The starting design is a 94-residue helical minibinder that rests its first two helices against a glutaredoxin family protein from Cyanophyceae.

Target sequence: MKQIIFYTKPGCHLCEGLAEKLAQVTQVEFQLEMRDITTNPQWFTRYQYEIPVLCLLENGQEKELPRFPPRMAVAKLEEKLAGYLA

Starting binder sequence: SEMRRLKARMIDLLEDVIAEMEEAEDAGETLSPAQKAFGRRLWRLAVMADAATTLAEAEEIKRQIEKAFSDFAAPGPETPLDYLAMRLYREKKQ

The two are predicted to dock like this:
Amino acid sequence: MKQIIFYTKPGCHLCEGLAEKLAQVTQVEFQLEMRDITTNPQWFTRYQYEIPVLCLLENGQEKELPRFPPRMAVAKLEEKLAGYLA
Amino acid sequence: SEMRRLKARMIDLLEDVIAEMEEAEDAGETLSPAQKAFGRRLWRLAVMADAATTLAEAEEIKRQIEKAFSDFAAPGPETPLDYLAMRLYREKKQ
Repeated sequence: MKQIIFYTKPGCHLCEGLAEKLAQVTQVEFQLEMRDITTNPQWFTRYQYEIPVLCLLENGQEKELPRFPPRMAVAKLEEKLAGYLA
Repeated sequence: SEMRRLKARMIDLLEDVIAEMEEAEDAGETLSPAQKAFGRRLWRLAVMADAATTLAEAEEIKRQIEKAFSDFAAPGPETPLDYLAMRLYREKKQ
């Protein structure tokens, strides 16, 4: 099962919107690890102007996935994820 | 509130333009370096607009958005995507 890291922050509405859509995904299997960037200075410096960010974790390596525009429909999100996780 | 309405307008505009750029790439268009840089700049501005907590912060982000579109338009639009982005800006800045 693929592991995805979700870099987020409390109060990020764009992040909440993506999280809600990810919770509706049923056609692609993955584990989601939420990372609050305010708890780690390296994450905050890297991602504070980029969140929400999804990374595929494989063999101890993180690969950033292309952005998911906030207005993307859940079906399209599933399509993109299926391709990225293949 | 005035701040919430301003933030909503800015984010609506930025999301629309970003969505159009994504659709162009999905259709097989290779975005230019200038278009890619513009997309990254707009995404950062959307994140900053979302994070704003005062009207003064939101108004500063609005000025940065105006500059981003002004800078993008300065060489002159060249592709249908460029024209669409500028049209969305004109329509939504009202």

On binder helix 1, Asp12, Glu15 and Asp16 form salt bridges with target Arg71, while Glu22 pairs with target Lys80 and Asp26 with target Lys76 and Lys80. On helix 2, Trp43, Arg44, Val47 and Met48 lie along the target loop from Tyr49 to Pro52, and Asp50 meets target His13 and Leu14. All structures and binding outcomes here are computed, not measured. Each variant is built on and compared with the reference, meaning the best design so far.

With W43I and A46W, the predicted interface is far worse than that of the reference. Binder Trp43 normally hydrogen-bonds to the backbone of target Glu50 and lies against target Pro52, Arg67 and Pro70, while binder Ala46 only grazes target Leu14. The variant has no reliable pose, so losing one tryptophan cannot be separated from adding the other.

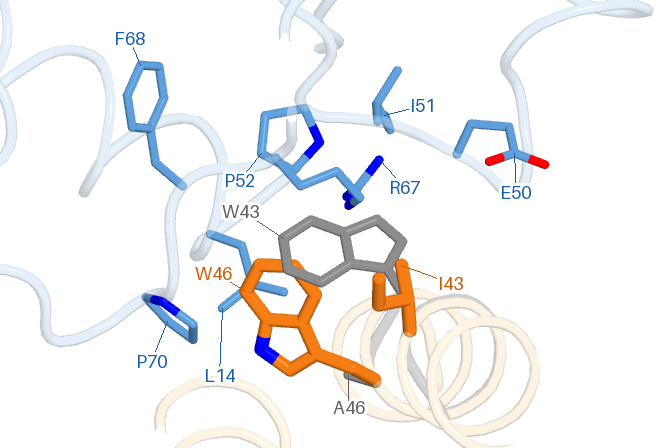
W43I and A46W near target Leu14, Glu50 and Pro70, with old side chains gray, new ones orange and target residues blue. The close-ups each come from a single predicted structure, whose polar contacts are dashed; only those that persist from model to model count as bonds in the text.

The pair I18A and D50L lowers predicted affinity. Binder Asp50 hydrogen-bonds to target His13 and to the backbone of His13 and Leu14, whereas leucine only packs against Leu14. Binder Ala18 rests on target Pro69, which Ile18 hardly reaches, so the lost hydrogen bonds are the likelier cost.

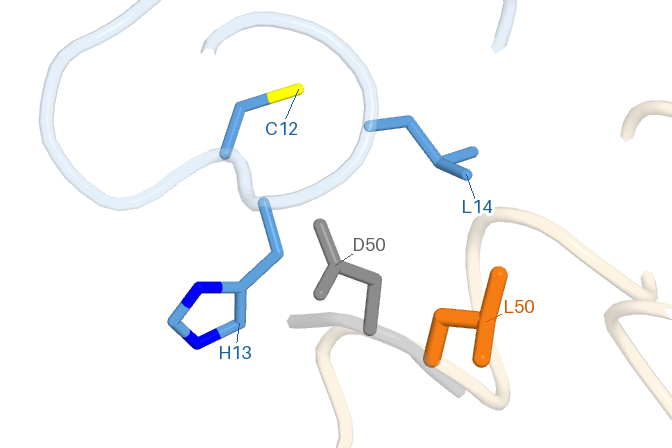
D50L beside target Cys12, His13 and Leu14.

The expected effect of K67E and K93L on affinity is beneficial. These binder positions, in helices 3 and 4, make no lasting target contact before or after, and binder Trp43 loses its contact with target Pro70. The contacts do not explain the gain. Both edits enter the reference.

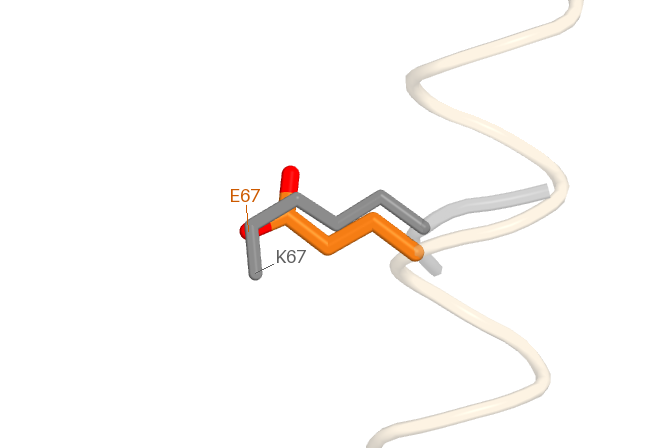
K67E on the binder, with no target residue near enough to draw.

Together, W43R and R44I greatly destabilize the modelled complex, leaving no dependable pose. Besides the tryptophan, they remove binder Arg44, which leans on target Tyr49 and forms a salt bridge with target Glu50. Isoleucine cannot supply that charge, and the new arginine may be repelled by target Arg67.

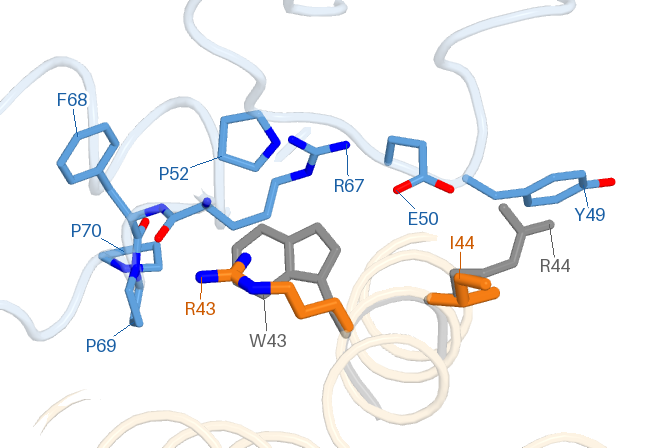
W43R and R44I laid onto the reference pose, near target Tyr49, Glu50 and Arg67.

Following W43Y and D50I, predicted binding is severely impaired, and the binder cannot be placed with confidence. Both original side chains hydrogen-bond to the target backbone. An isoleucine side chain cannot do so, and tyrosine holds its donor in a different place from tryptophan, so both attachments may be lost.

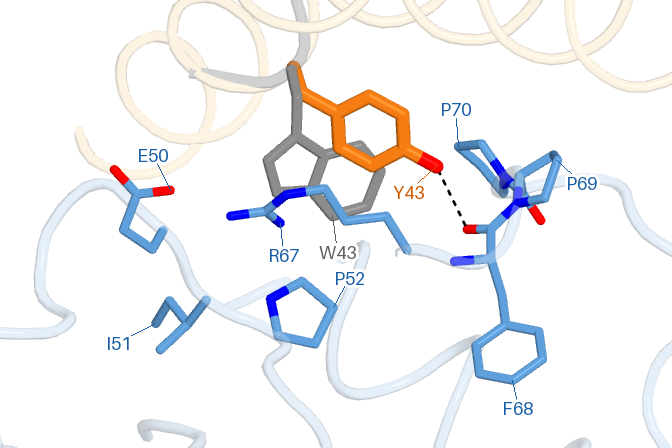
W43Y among target Glu50, Pro52, Arg67 and Pro69.

For E22S with M48K, the computed interface is better than the reference's. Binder Ser22 gives up the salt bridge to target Lys80 and only brushes it. Binder Lys48 lies on target Tyr49 as methionine does, presumably through its long aliphatic stem. Binder Glu15 also gains a hydrogen bond to the backbone of target Arg71. Neither edit can be credited alone, and both are carried forward.

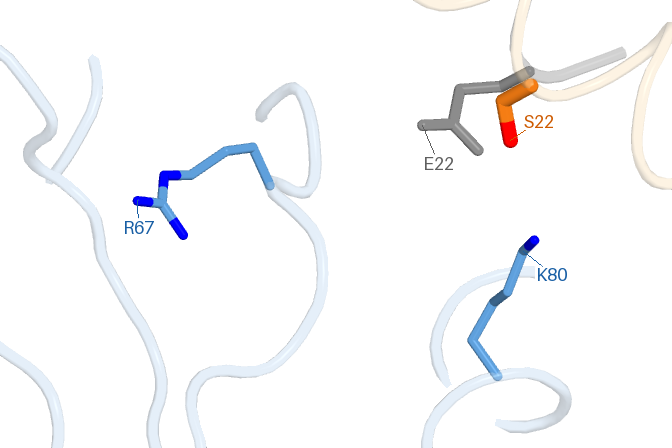
E22S near target Arg67 and Lys80.

Combining D16M and V47F sharply lowers predicted affinity, and no trustworthy pose results. Methionine cannot keep the salt bridge between binder Asp16 and target Arg71. Binder Val47 nestles against target Tyr49, Glu50 and Ile51, where a phenyl ring may be too large.

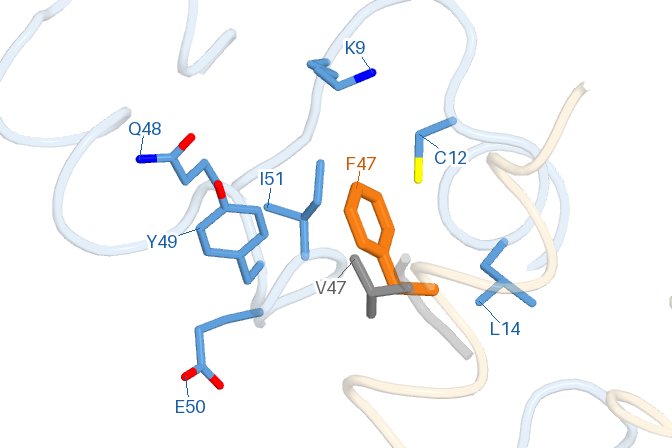
V47F beside target Tyr49, Glu50 and Ile51.

The effect of E15V and A46L on modelled affinity is favorable. Binder Val15 gives up glutamate's salt bridge and hydrogen bond to target Arg71 but packs against both Pro70 and Arg71. Binder Leu46 reaches target Leu14 and Pro70, where alanine only skims Leu14. Binder Trp43 also regains target Pro70 while leaving Pro52 and Pro69. Better nonpolar cover around Pro70 plausibly outweighs the lost polar contacts. Both edits join the reference.

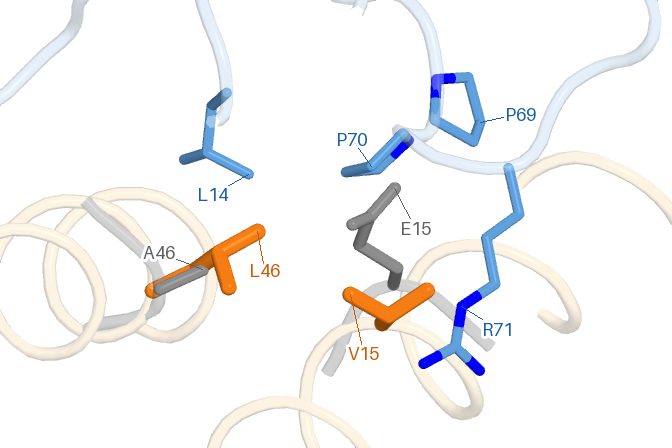
E15V and A46L with target Leu14, Pro70 and Arg71.

D12R with W43Y is predicted to destabilize the complex greatly. Binder position 12 loses its salt bridge to target Arg71 and makes no lasting contact. Binder Tyr43 keeps only target Arg67, losing the backbone hydrogen bond and the packing on Glu50 and Pro70, and binder Leu46 also leaves Pro70. An aromatic ring alone appears not to reproduce tryptophan's fit.

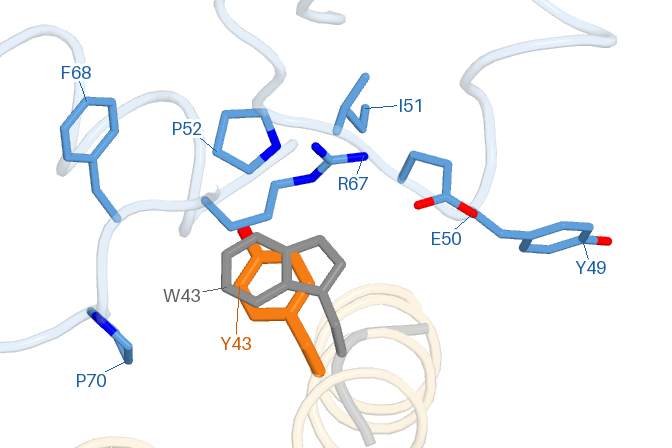
W43Y near target Glu50, Arg67 and Pro70.

After R44Y and V47Y, the complex shows much weaker computed binding and no reliable pose. Tyrosine cannot replace the salt bridge from binder Arg44 to target Glu50. At binder position 47 it may, like phenylalanine, crowd the target loop that valine fits against.

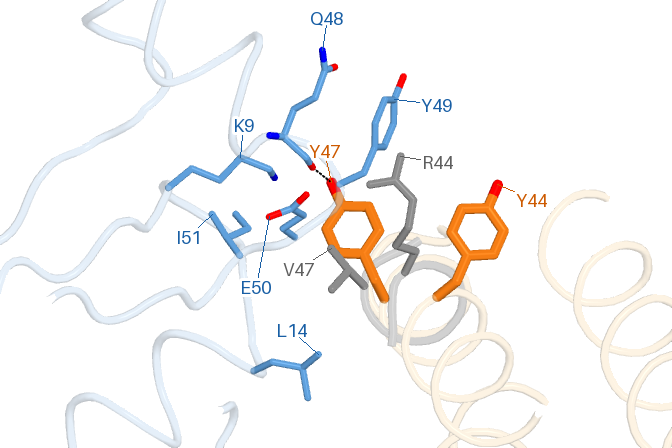
R44Y and V47Y along target Tyr49, Glu50 and Ile51.

With S22V and W43E, the modelled interface is far poorer than the reference's. Binder Val22 settles on target Pro69, which serine only grazes. Binder Glu43 forms a salt bridge with target Arg67 but lacks tryptophan's contacts with target Glu50 and Pro70. The new charge pair apparently cannot make up for the broad ring and its hydrogen bond.

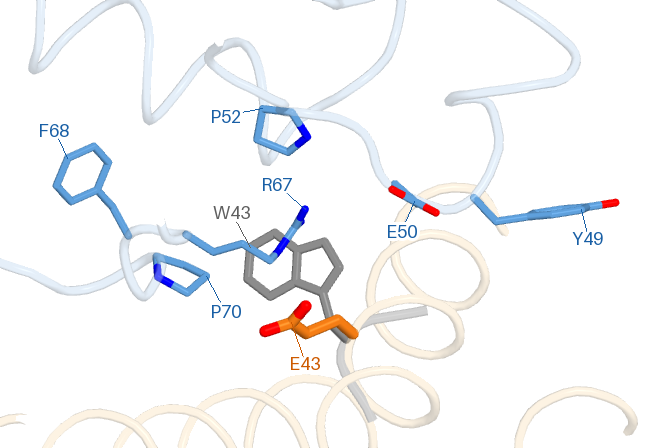
W43E with target Glu50, Arg67 and Pro70.

Introducing W43K and D50H greatly reduces expected affinity, and the binder's placement becomes uncertain. Both side chains that hydrogen-bond to the target backbone are again replaced. Lysine would bring positive charge near target Arg67, and histidine probably cannot mimic aspartate's compact carboxylate at target His13 and Leu14.

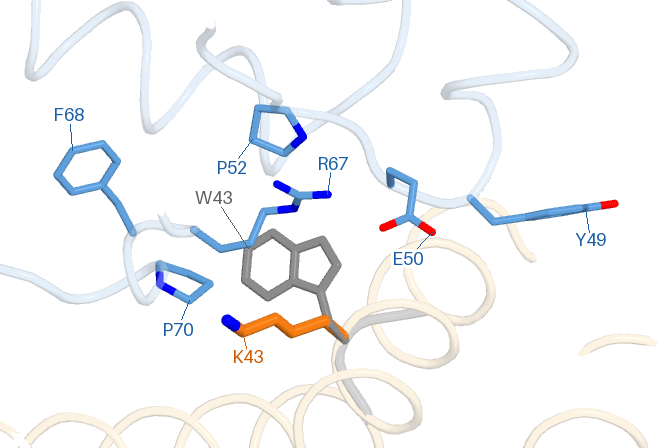
W43K laid onto the reference pose, near target Glu50, Arg67 and Pro70.

The predicted effect of I18A and L46H is strongly detrimental. Binder Ala18 barely reaches target Pro69, on which Ile18 now packs. Binder His46 keeps target Leu14 but loses Pro70, as does binder Trp43, and binder Asp50 lets go of target Leu14. A polar ring seems ill suited to this nonpolar patch, though the shorter side chain at 18 may contribute.

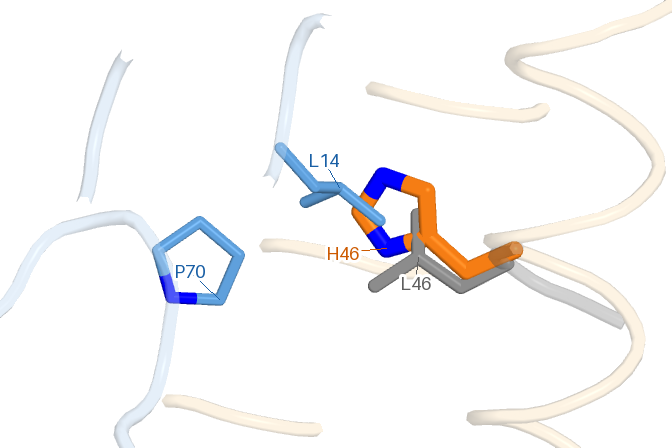
L46H near target Leu14 and Pro70.

V15A with M21L leaves the modelled complex about as stable as before. Binder Ala15 keeps target Arg71 but loses Pro70, and binder position 21 has no lasting contact either way. New packing of binder Asp26 on target Lys76 and binder Trp43 on target Phe68 may compensate. The reference stays as it is.

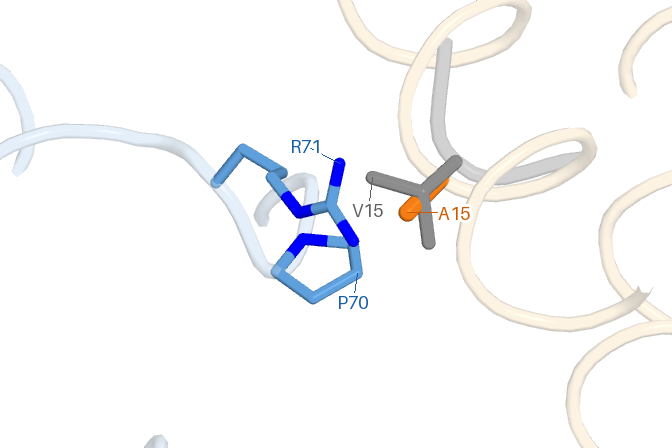
V15A beside target Pro70 and Arg71.

Following S22L and V47M, predicted binding is much weaker. Binder Leu22 packs against target Arg67 and Pro69, going beyond serine's glancing contacts, while binder Met47 keeps target Tyr49 and Ile51 but loses Glu50. Binder Ile18 and Leu46 leave the target prolines, and binder Asp50 loses its hydrogen bond to target Leu14. The added bulk may shift both helices out of place.

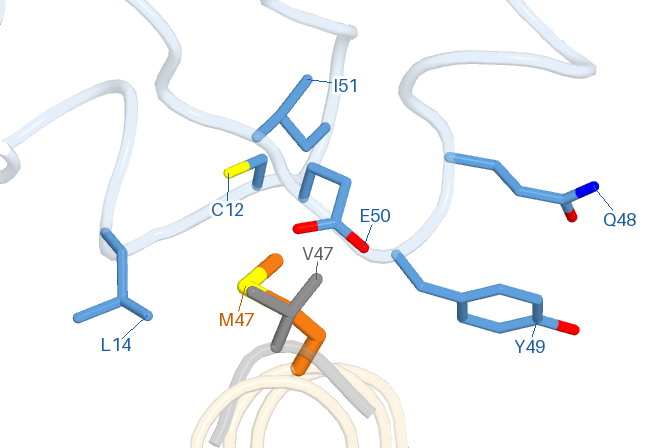
V47M near target Leu14, Tyr49, Glu50 and Ile51.

For W43L with K48L, the computed interface is far worse than that of the reference. Binder Leu48 still lies on target Tyr49, but binder Leu43 retains only target Arg67. Binder Val47 also loses target Ile51, and binder Asp50 loses a hydrogen bond to target His13. The missing tryptophan is the likelier cause.

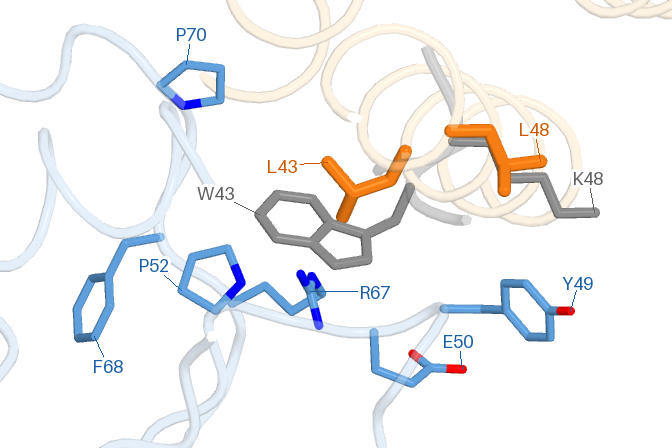
W43L and K48L with target Tyr49, Glu50 and Arg67.

The pair I18M and R44K lowers expected affinity. Binder Lys44 keeps the salt bridge to target Glu50 but packs there instead of on Tyr49. Binder Met18 has only a light touch on target Pro69, and binder Trp43 loses target Pro70. Since the charge pair survives, poorer packing is the probable cost.

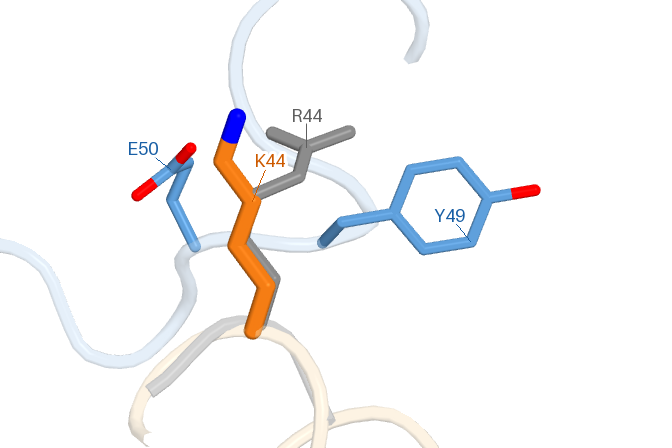
R44K beside target Tyr49 and Glu50.

The best design overall carries E15V, E22S, A46L, M48K, K67E and K93L. It is predicted to bind far better than the start, with a confidently modelled interface.

Final binder sequence: SEMRRLKARMIDLLVDVIAEMSEAEDAGETLSPAQKAFGRRLWRLLVKADAATTLAEAEEIKRQIEEAFSDFAAPGPETPLDYLAMRLYREKLQ

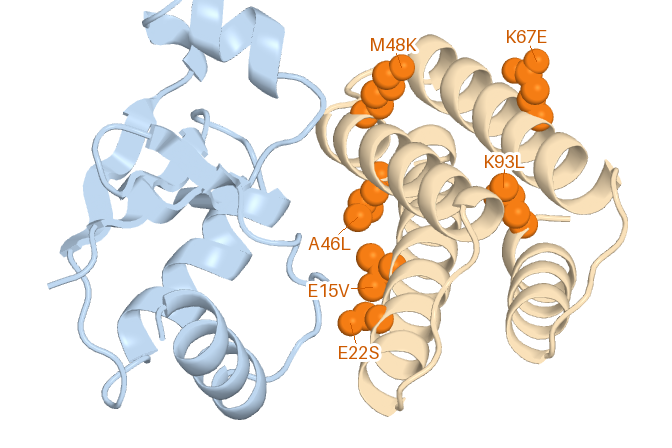
The whole final complex, with the target pale blue, the binder pale orange and side chains that differ from the start as orange spheres.

The predictions favor an interface built on binder helix 2, although edits come in pairs and each position's role is inferred. Binder Trp43 combines a hydrogen bond to the backbone of target Glu50 with broad packing, and every variant replacing it fares far worse. Binder position 50 favors aspartate for hydrogen bonds at target His13 and Leu14. Position 44 favors arginine, which engages both target Tyr49 and Glu50, position 47 a compact valine, and position 46 a leucine spanning target Leu14 and Pro70.

On binder helix 1, the favored design keeps Asp12 and Asp16 facing target Arg71, Asp26 facing target Lys76 and Lys80, and Ile18 on target Pro69. A small nonpolar residue suits binder position 15, and serine suffices at 22. The predictions disfavor replacing the binder's Trp43, Arg44 or Asp50, enlarging its Val47, or putting a polar ring at position 46.